The target is a ribosomal protein S18 acetylase RimI-like enzyme from Nocardia.

Target sequence: MASSPEARVLAAAFADDPLMAHIWPRSGRRHRVLADFWETRIEARRRRGIVDISRDGEDVVAVALWEPPNVVAPLVEPVTLLRTLGTAVPRAVRAIRLIDAARPETPHLYLGAVGTLPEYQGRGFATVLIRRRLAEFRTDGFLVSNTAGTVPFYEGLGFRRDGEITIGHGPTVFPMSYRPPTASGAEPDAQ

Starting binder: LSSAGKRRENARKARKTAREAKAFAKEILARDANDEDSYNDGLTDEQFMASVDEFAERNRKLNF

Predicted starting complex, target first:
């Protein structure tokens, strides 16, 4: 069966992502499995979480996967996920362990993934998705940026770096936190 | 169904998933010994299976 449009968008956006390349170092294998891998991550957030899309016309061009505060998306399709990972299971588990350990213990909106089709990048499609949910939830937020090059993008959205995580001999990734702006500029009505 | 009944059903599903994952992981090891596309970081089978056990344990807690 064909992958969803959402899974194809994330597969394309993450095709050469440094964390994906750490998990699947051989690009032929990586490019064959990414759509199925992302389908499992998307379905998890369809069941418990949020899947956001941006469109250009009828085409899905950007996708964001969220877990609201106090929500943990389930592991779905575990055999499919194991098939996409194969011998990469130890690398994937290490990455998840390190990223999970960096998550705040307090309630937060978690951006698990965001990706835009390469030809649509830099045009604000992901920005709209992220700003909308940050404004809706008005809570602390958290993400991990997989490259130093995308850190400025998230800083422009109000995230700040918390530090660095080096994943084995693989990439350095960047945990980042968001604190919602205070309402101090607005005067509440008296009851 | 009660909240206790829902929790027991979820626990059964998780145990079934862990058993299926472990069985499939053994098939991965057998296939990848002869697969030119595989890359195992030089891990022993025992080290690989320990990671599969952690994958199964995190089934209830982890997502990318």
């Amino acid at each position: 069966m064909a992958s969803s449009p959402e899974a194809r968008v994330l597969a394309a956006a993450f095709a050469d992502d440094p964390l994906m390349a750490h998990i699947w170092p051989r690009s032929g294998r990586r490019h064959r499995v990414l759509a199925d891998f992302w389908e499992t991550r998307i379905e998890a957030r369809r069941r418990r979480g949020i899947v956001d899309i941006s469109r250009d016309g009828e085409d899905v061009v950007a996708v964001a996967l969220w877990e609201p505060p106090n929500v943990v998306a389930p592991l779905v399709e575990p055999v499919t996920l194991l098939r996409t990972l194969g011998t990469a299971v130890p690398r994937a588990v290490r990455a998840i362990r390190l990223i999970d350990a960096a998550r705040p213990e307090t309630p937060h909106l978690y951006l698990g993934a965001v990706g835009t089709l390469p030809e649509y990048q830099g045009r604000g499609f992901a920005t709209v998705l992220i700003r909308r949910r940050l404004a809706e939830f008005r809570t602390d937020g958290f993400l991990v940026s997989n490259t130093a090059g995308t850190v400025p993008f998230y800083e422009g959205l109000g995230f700040r770096r918390d530090g660095e995580i080096t994943i084995g001999h693989g990439p350095t990734v960047f945990p980042m936190s968001y604190r919602p702006p205070t309402a101090s500029g607005a005067e509440p009505d008296a009851q | 169904l009660s909240s206790a009944g829902k929790r027991r059903e979820n626990a059964r599903k998780a145990r079934k998933t862990a058993r299926e994952a472990k069985a499939f992981a053994k098939e991965i090891l057998a296939r990848d010994a002869n697969d030119e596309d595989s890359y195992n970081d030089g891990l022993t089978d025992e080290q690989f299976m320990a990671s599969v056990d952690e994958f199964a344990e995190r089934n209830r807690k982890l997502n990318f």

All structures and binding outcomes here were computed, and none was checked by experiment.

The first step was Arg60Val, in the binder's second helix, where the arginine only grazed target Val72. Predicted binding was essentially unchanged, so the starting sequence remained the working design. The valine rested against target Ile96 and binder Lys61 and Phe64 picked up contacts, but binder Arg58 lost its hold on target Arg97 and Asp100. The gains and losses may have cancelled.

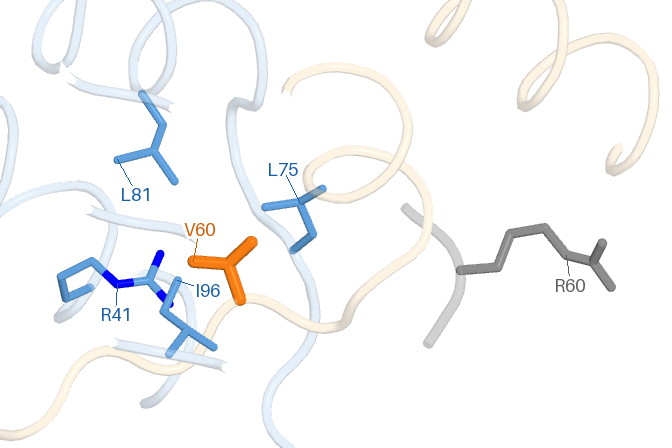
Arg60Val, with the old binder laid onto the new pose, the old side chain in gray, the new one in orange, and target Arg41, Leu75, Leu81 and Ile96 in blue. Each close-up shows one of several predicted models, with close polar atoms joined by dashes; the description keeps to bonds found in a majority of the models.

Thr17Met changed a first-helix residue that lay against target Pro78. The result was a comparable predicted binder and was not kept. Methionine still met Pro78 and also reached target Leu75, but that extra nonpolar contact apparently added little.

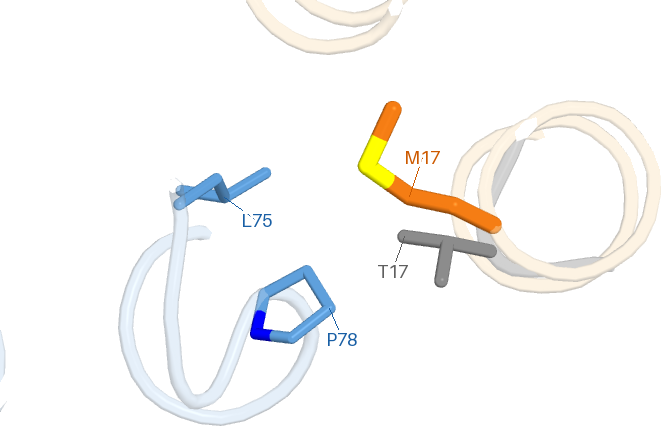
Thr17Met beside target Leu75 and Pro78.

The next step paired Ile28Lys with Ser38Gly. Ile28, in the first helix, sat against target Gly86, while Ser38, in the loop between the helices, made a backbone hydrogen bond to target Arg26. This variant was a poorer predicted binder and was dropped. It could not be placed reliably on the target. Lysine may have put a charge where a nonpolar side chain fitted, or glycine may have loosened the loop, but neither mutation was tested alone.

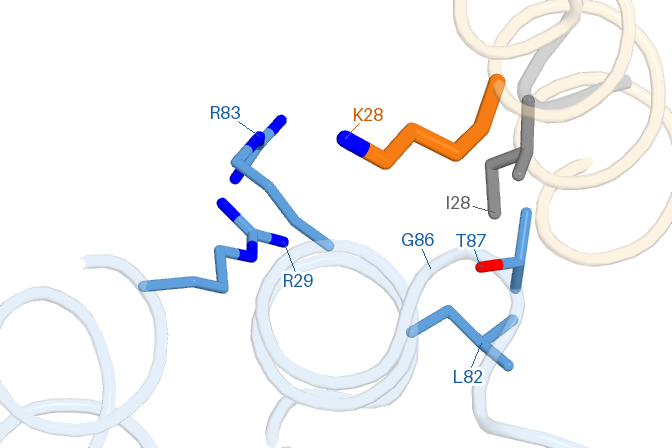
Ile28Lys with target Arg29, Leu82, Arg83, Gly86 and Thr87.

Leu43Val shortened a loop residue that leaned on target Pro90. The prediction stayed about level, and leucine was retained. Valine only brushed the proline, binder Tyr39 lost its backbone hydrogen bond to target Thr87, and binder Asp41 no longer lay closely against target Arg91. Those contacts seemed to tolerate some loosening.

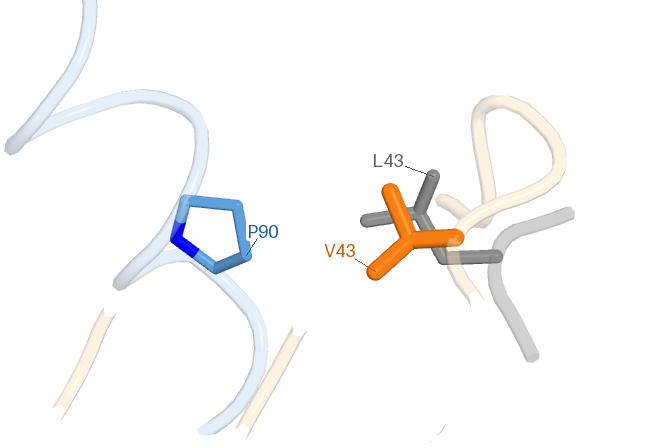
Leu43Val next to target Pro90.

In the second helix, Phe48Leu replaced a ring that covered target Thr87, Val89 and Pro90. The mutation gave a poorer predicted binder, so phenylalanine stayed. There was no dependable bound arrangement to inspect. Since leucine is also hydrophobic, the size or flat shape of the ring probably mattered here, where a target loop runs into a helix.

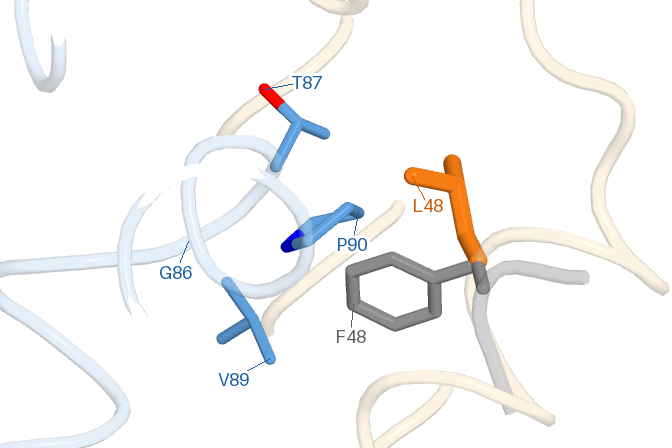
Phe48Leu with target Gly86, Thr87, Val89 and Pro90.

Asp41Glu lengthened a loop residue that lay against target Arg91 and formed a salt bridge with it. This was a poorer predicted binder and was set aside. Its position on the target was uncertain. Glutamate keeps the charge but adds a methylene, which suggested that the site depended on aspartate's geometry, either for the salt bridge or for the shape of the loop.

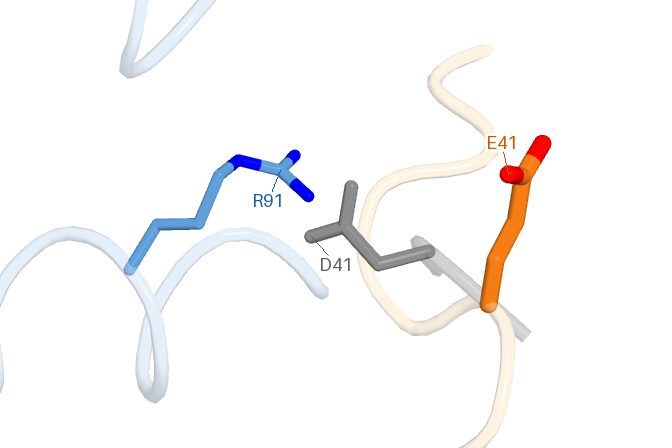
Asp41Glu beside target Arg91.

Next came Asn59Tyr in the second helix. The asparagine touched target Leu75, and their backbones shared a hydrogen bond. The variant was a far better predicted binder and became the working design. Tyrosine lay against both Leu75 and Pro78 of the target, and the binder shifted its seating. Binder Leu62 gained a backbone hydrogen bond to target Arg48, binder Asn63 bonded to the backbone of target Leu75, and binder Arg58 moved away from the like charge of target Arg97. An aromatic ring suits a leucine and proline surface, although the benefit may have come from the whole rearrangement.

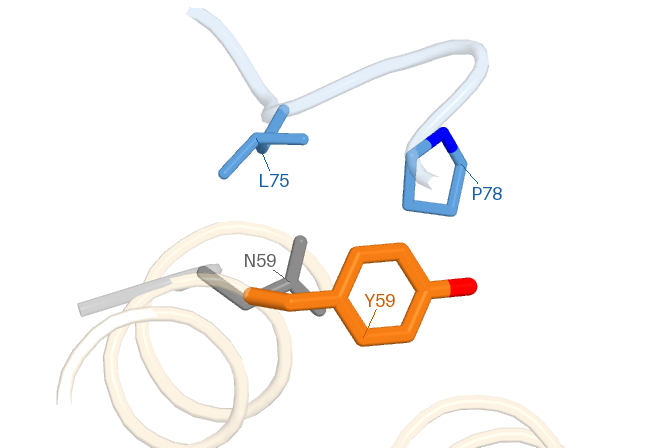
Asn59Tyr with target Leu75 and Pro78.

Ala21Gly removed a first-helix methyl group that was in faint contact with target Leu82. That made a poorer predicted binder, which was not carried forward. Glycine still skimmed Leu82, while binder Leu62 gained contact with target Leu75 and binder Arg58 lost target Ile96. These contacts did not clearly explain the result, but glycine's tendency to destabilize helices might.

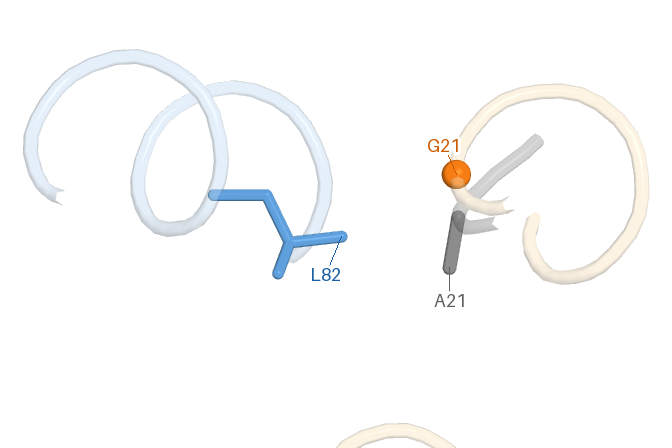
Ala21Gly near target Leu82.

Ala21Leu put a larger side chain in place of the same alanine at the edge of target Leu82. A better predicted binder resulted, and Leu21 joined Tyr59 in the working design. Leucine nestled against target Pro78, Val79 and Leu82, and binder Phe55 gained contact with target Val93. It probably filled space along this nonpolar helix face that alanine and glycine left empty.

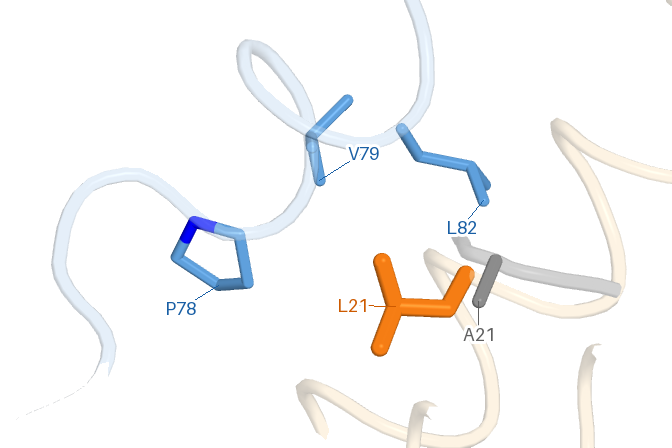
Ala21Leu with target Pro78, Val79 and Leu82.

Asn40Gln altered a loop residue with only a glancing contact to target Thr87. It was neither a better nor a poorer predicted binder, and asparagine stayed. Glutamine found no consistent partner, as might be expected at a peripheral position. Binder Tyr39 and Ser51 lost contact with target Pro25 and Val89, respectively, at little apparent cost.

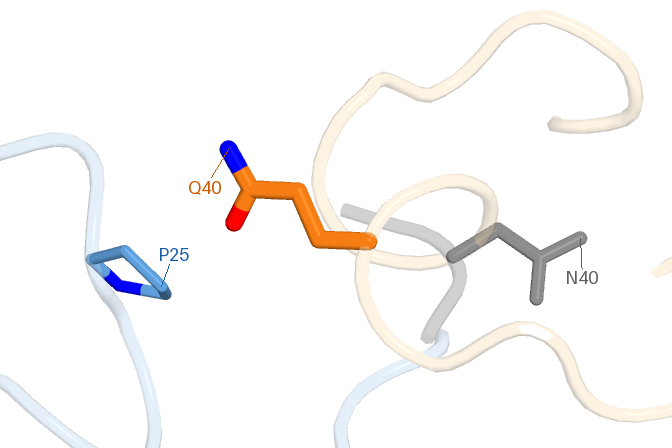
Asn40Gln and target Pro25, with the old binder laid onto the new pose.

Glu36Trp and Phe55Asn were made together. Glu36, in the loop, hardly reached target Arg26, whereas Phe55, in the second helix, sat among target Leu75, Pro78, Leu81, Leu82 and Val93. The pair produced a far poorer predicted binder and was discarded. No trustworthy placement emerged. Putting a small polar amide in that hydrophobic cluster was the likelier cause, though the tryptophan could not be ruled out.

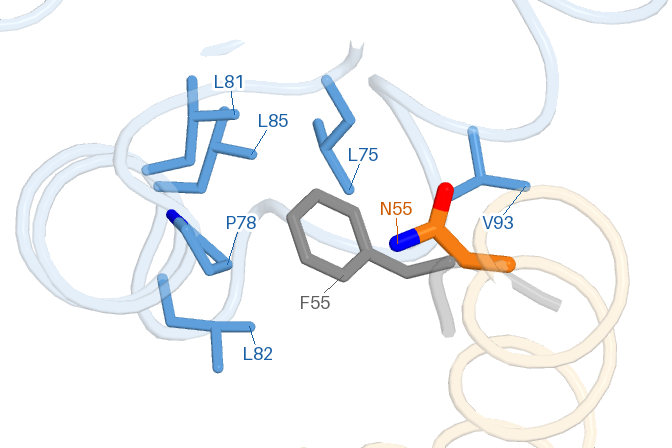
Phe55Asn among target Leu75, Pro78, Leu81, Leu82, Leu85 and Val93.

Leu62Trp enlarged a residue near the end of the second helix that touched target Pro74 and Leu75. Predicted binding held about steady, so the working design kept leucine. Tryptophan contacted target Val72, Leu75 and Ile96 and made a backbone hydrogen bond to target Arg48. However, binder Arg58 returned to the vicinity of target Arg97, and repulsion may have offset any gain.

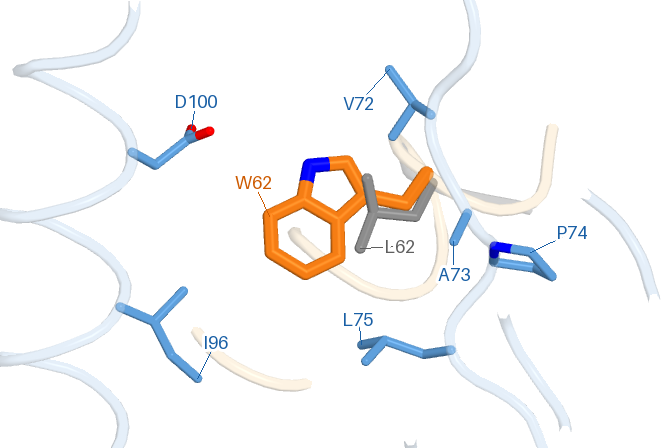
Leu62Trp with target Val72, Ala73, Pro74, Leu75, Ile96 and Asp100.

Leu21Arg exchanged the leucine facing target Pro78, Val79 and Leu82 for a charged residue. The variant was a far poorer predicted binder, and leucine remained. Arginine made no lasting contact with the target, and gains elsewhere, including a salt bridge from binder Asp35 to target Arg29, did not compensate. Together with glycine and alanine, this suggested that position 21 needed bulk that was also nonpolar.

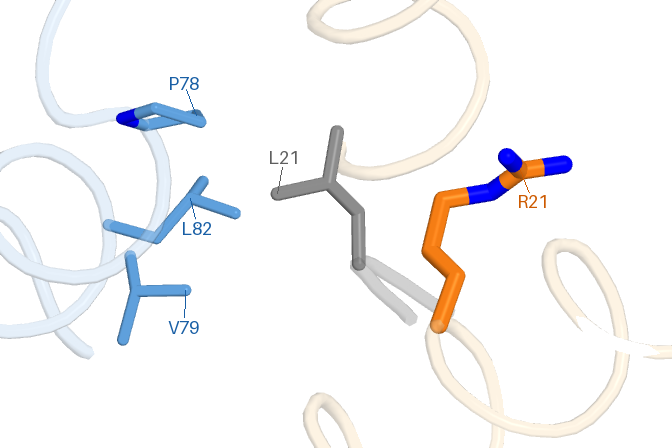
Leu21Arg opposite target Pro78, Val79 and Leu82.

Ser51Tyr replaced a small second-helix residue lying against target Val89 and Pro90. It yielded a similar predicted binder and was not adopted. Tyrosine touched target Pro90, Val93 and Arg94 and hydrogen bonded to that arginine. Binder Phe55 lost its contact with Val93, so the new ring may simply have traded one interaction for another.

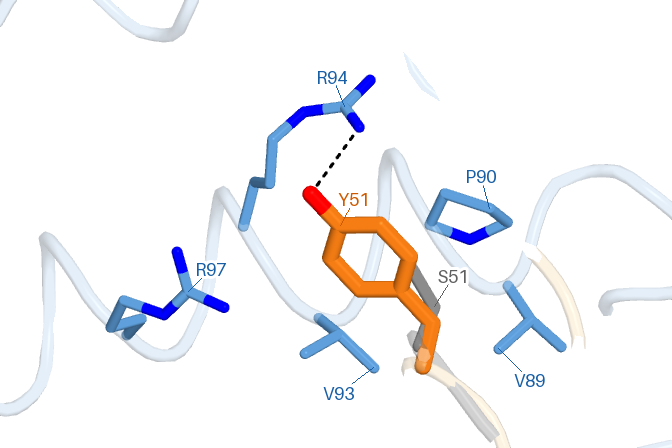
Ser51Tyr with target Val89, Pro90, Val93, Arg94 and Arg97.

Another step combined Phe24Leu in the first helix with Arg58Ile in the second. Phe24 rested on target Leu82 and Arg83, while Arg58 lay along target Leu75 and Ile96 and formed a salt bridge with target Asp100. The combination was a better predicted binder, and both mutations entered the working design. Leu24 kept the ring's partners and added target Val79, whereas Ile58 only lightly met target Leu75, Val93 and Ile96. A closer fit at position 24 or the removal of a positive charge near target Arg97 could have helped, but their effects were not separated.

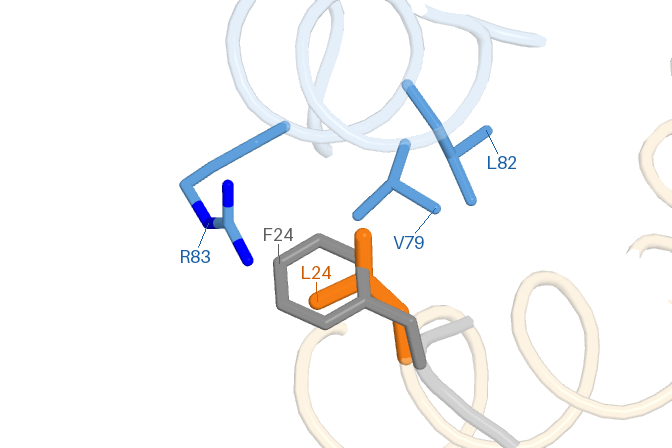
Phe24Leu with target Val79, Leu82 and Arg83.

Lys22Arg changed a first-helix residue that had no regular partner on the target. Predicted binding was much the same, and lysine was kept. Arginine found no partner either, which probably explained why this conservative swap mattered so little.

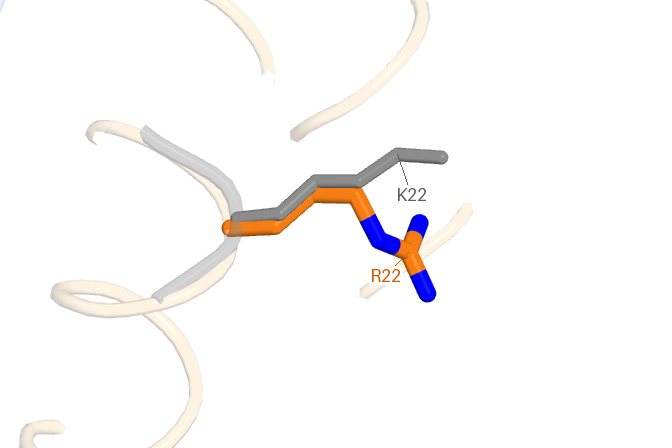
Lys22Arg, with no target residue close enough to be drawn.

The best design overall carried Ala21Leu, Phe24Leu, Arg58Ile and Asn59Tyr. It was a far better predicted binder than the start, with a confidently modelled interface.

Final binder: LSSAGKRRENARKARKTARELKALAKEILARDANDEDSYNDGLTDEQFMASVDEFAEIYRKLNF

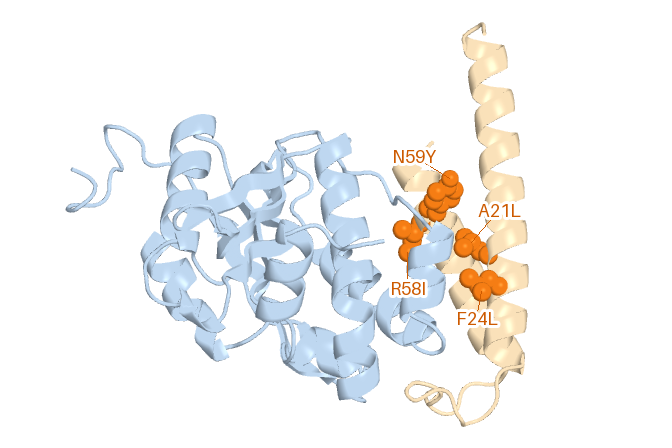
The whole final complex, with the target in pale blue, the binder in pale orange and the side chains that differ from the start as orange spheres.

For this target, the predictions favored nonpolar coverage of its Leu75, Pro78, Val79, Leu81 and Leu82. The binder supplied that with leucine at 21, phenylalanine at 55 and tyrosine at 59, helped by leucine at 24 and isoleucine at 58 as a pair. They also favored keeping binder Phe48 over target Thr87, Val89 and Pro90, and the short acidic side chain of binder Asp41 against target Arg91.

Extra bulk at binder positions 17, 51 and 62 reached more of the target without improving predicted binding. The changes to avoid, by these predictions, were glycine or arginine at 21, leucine at 48, glutamate at 41, lysine at 28 together with glycine at 38, and asparagine at 55 together with tryptophan at 36.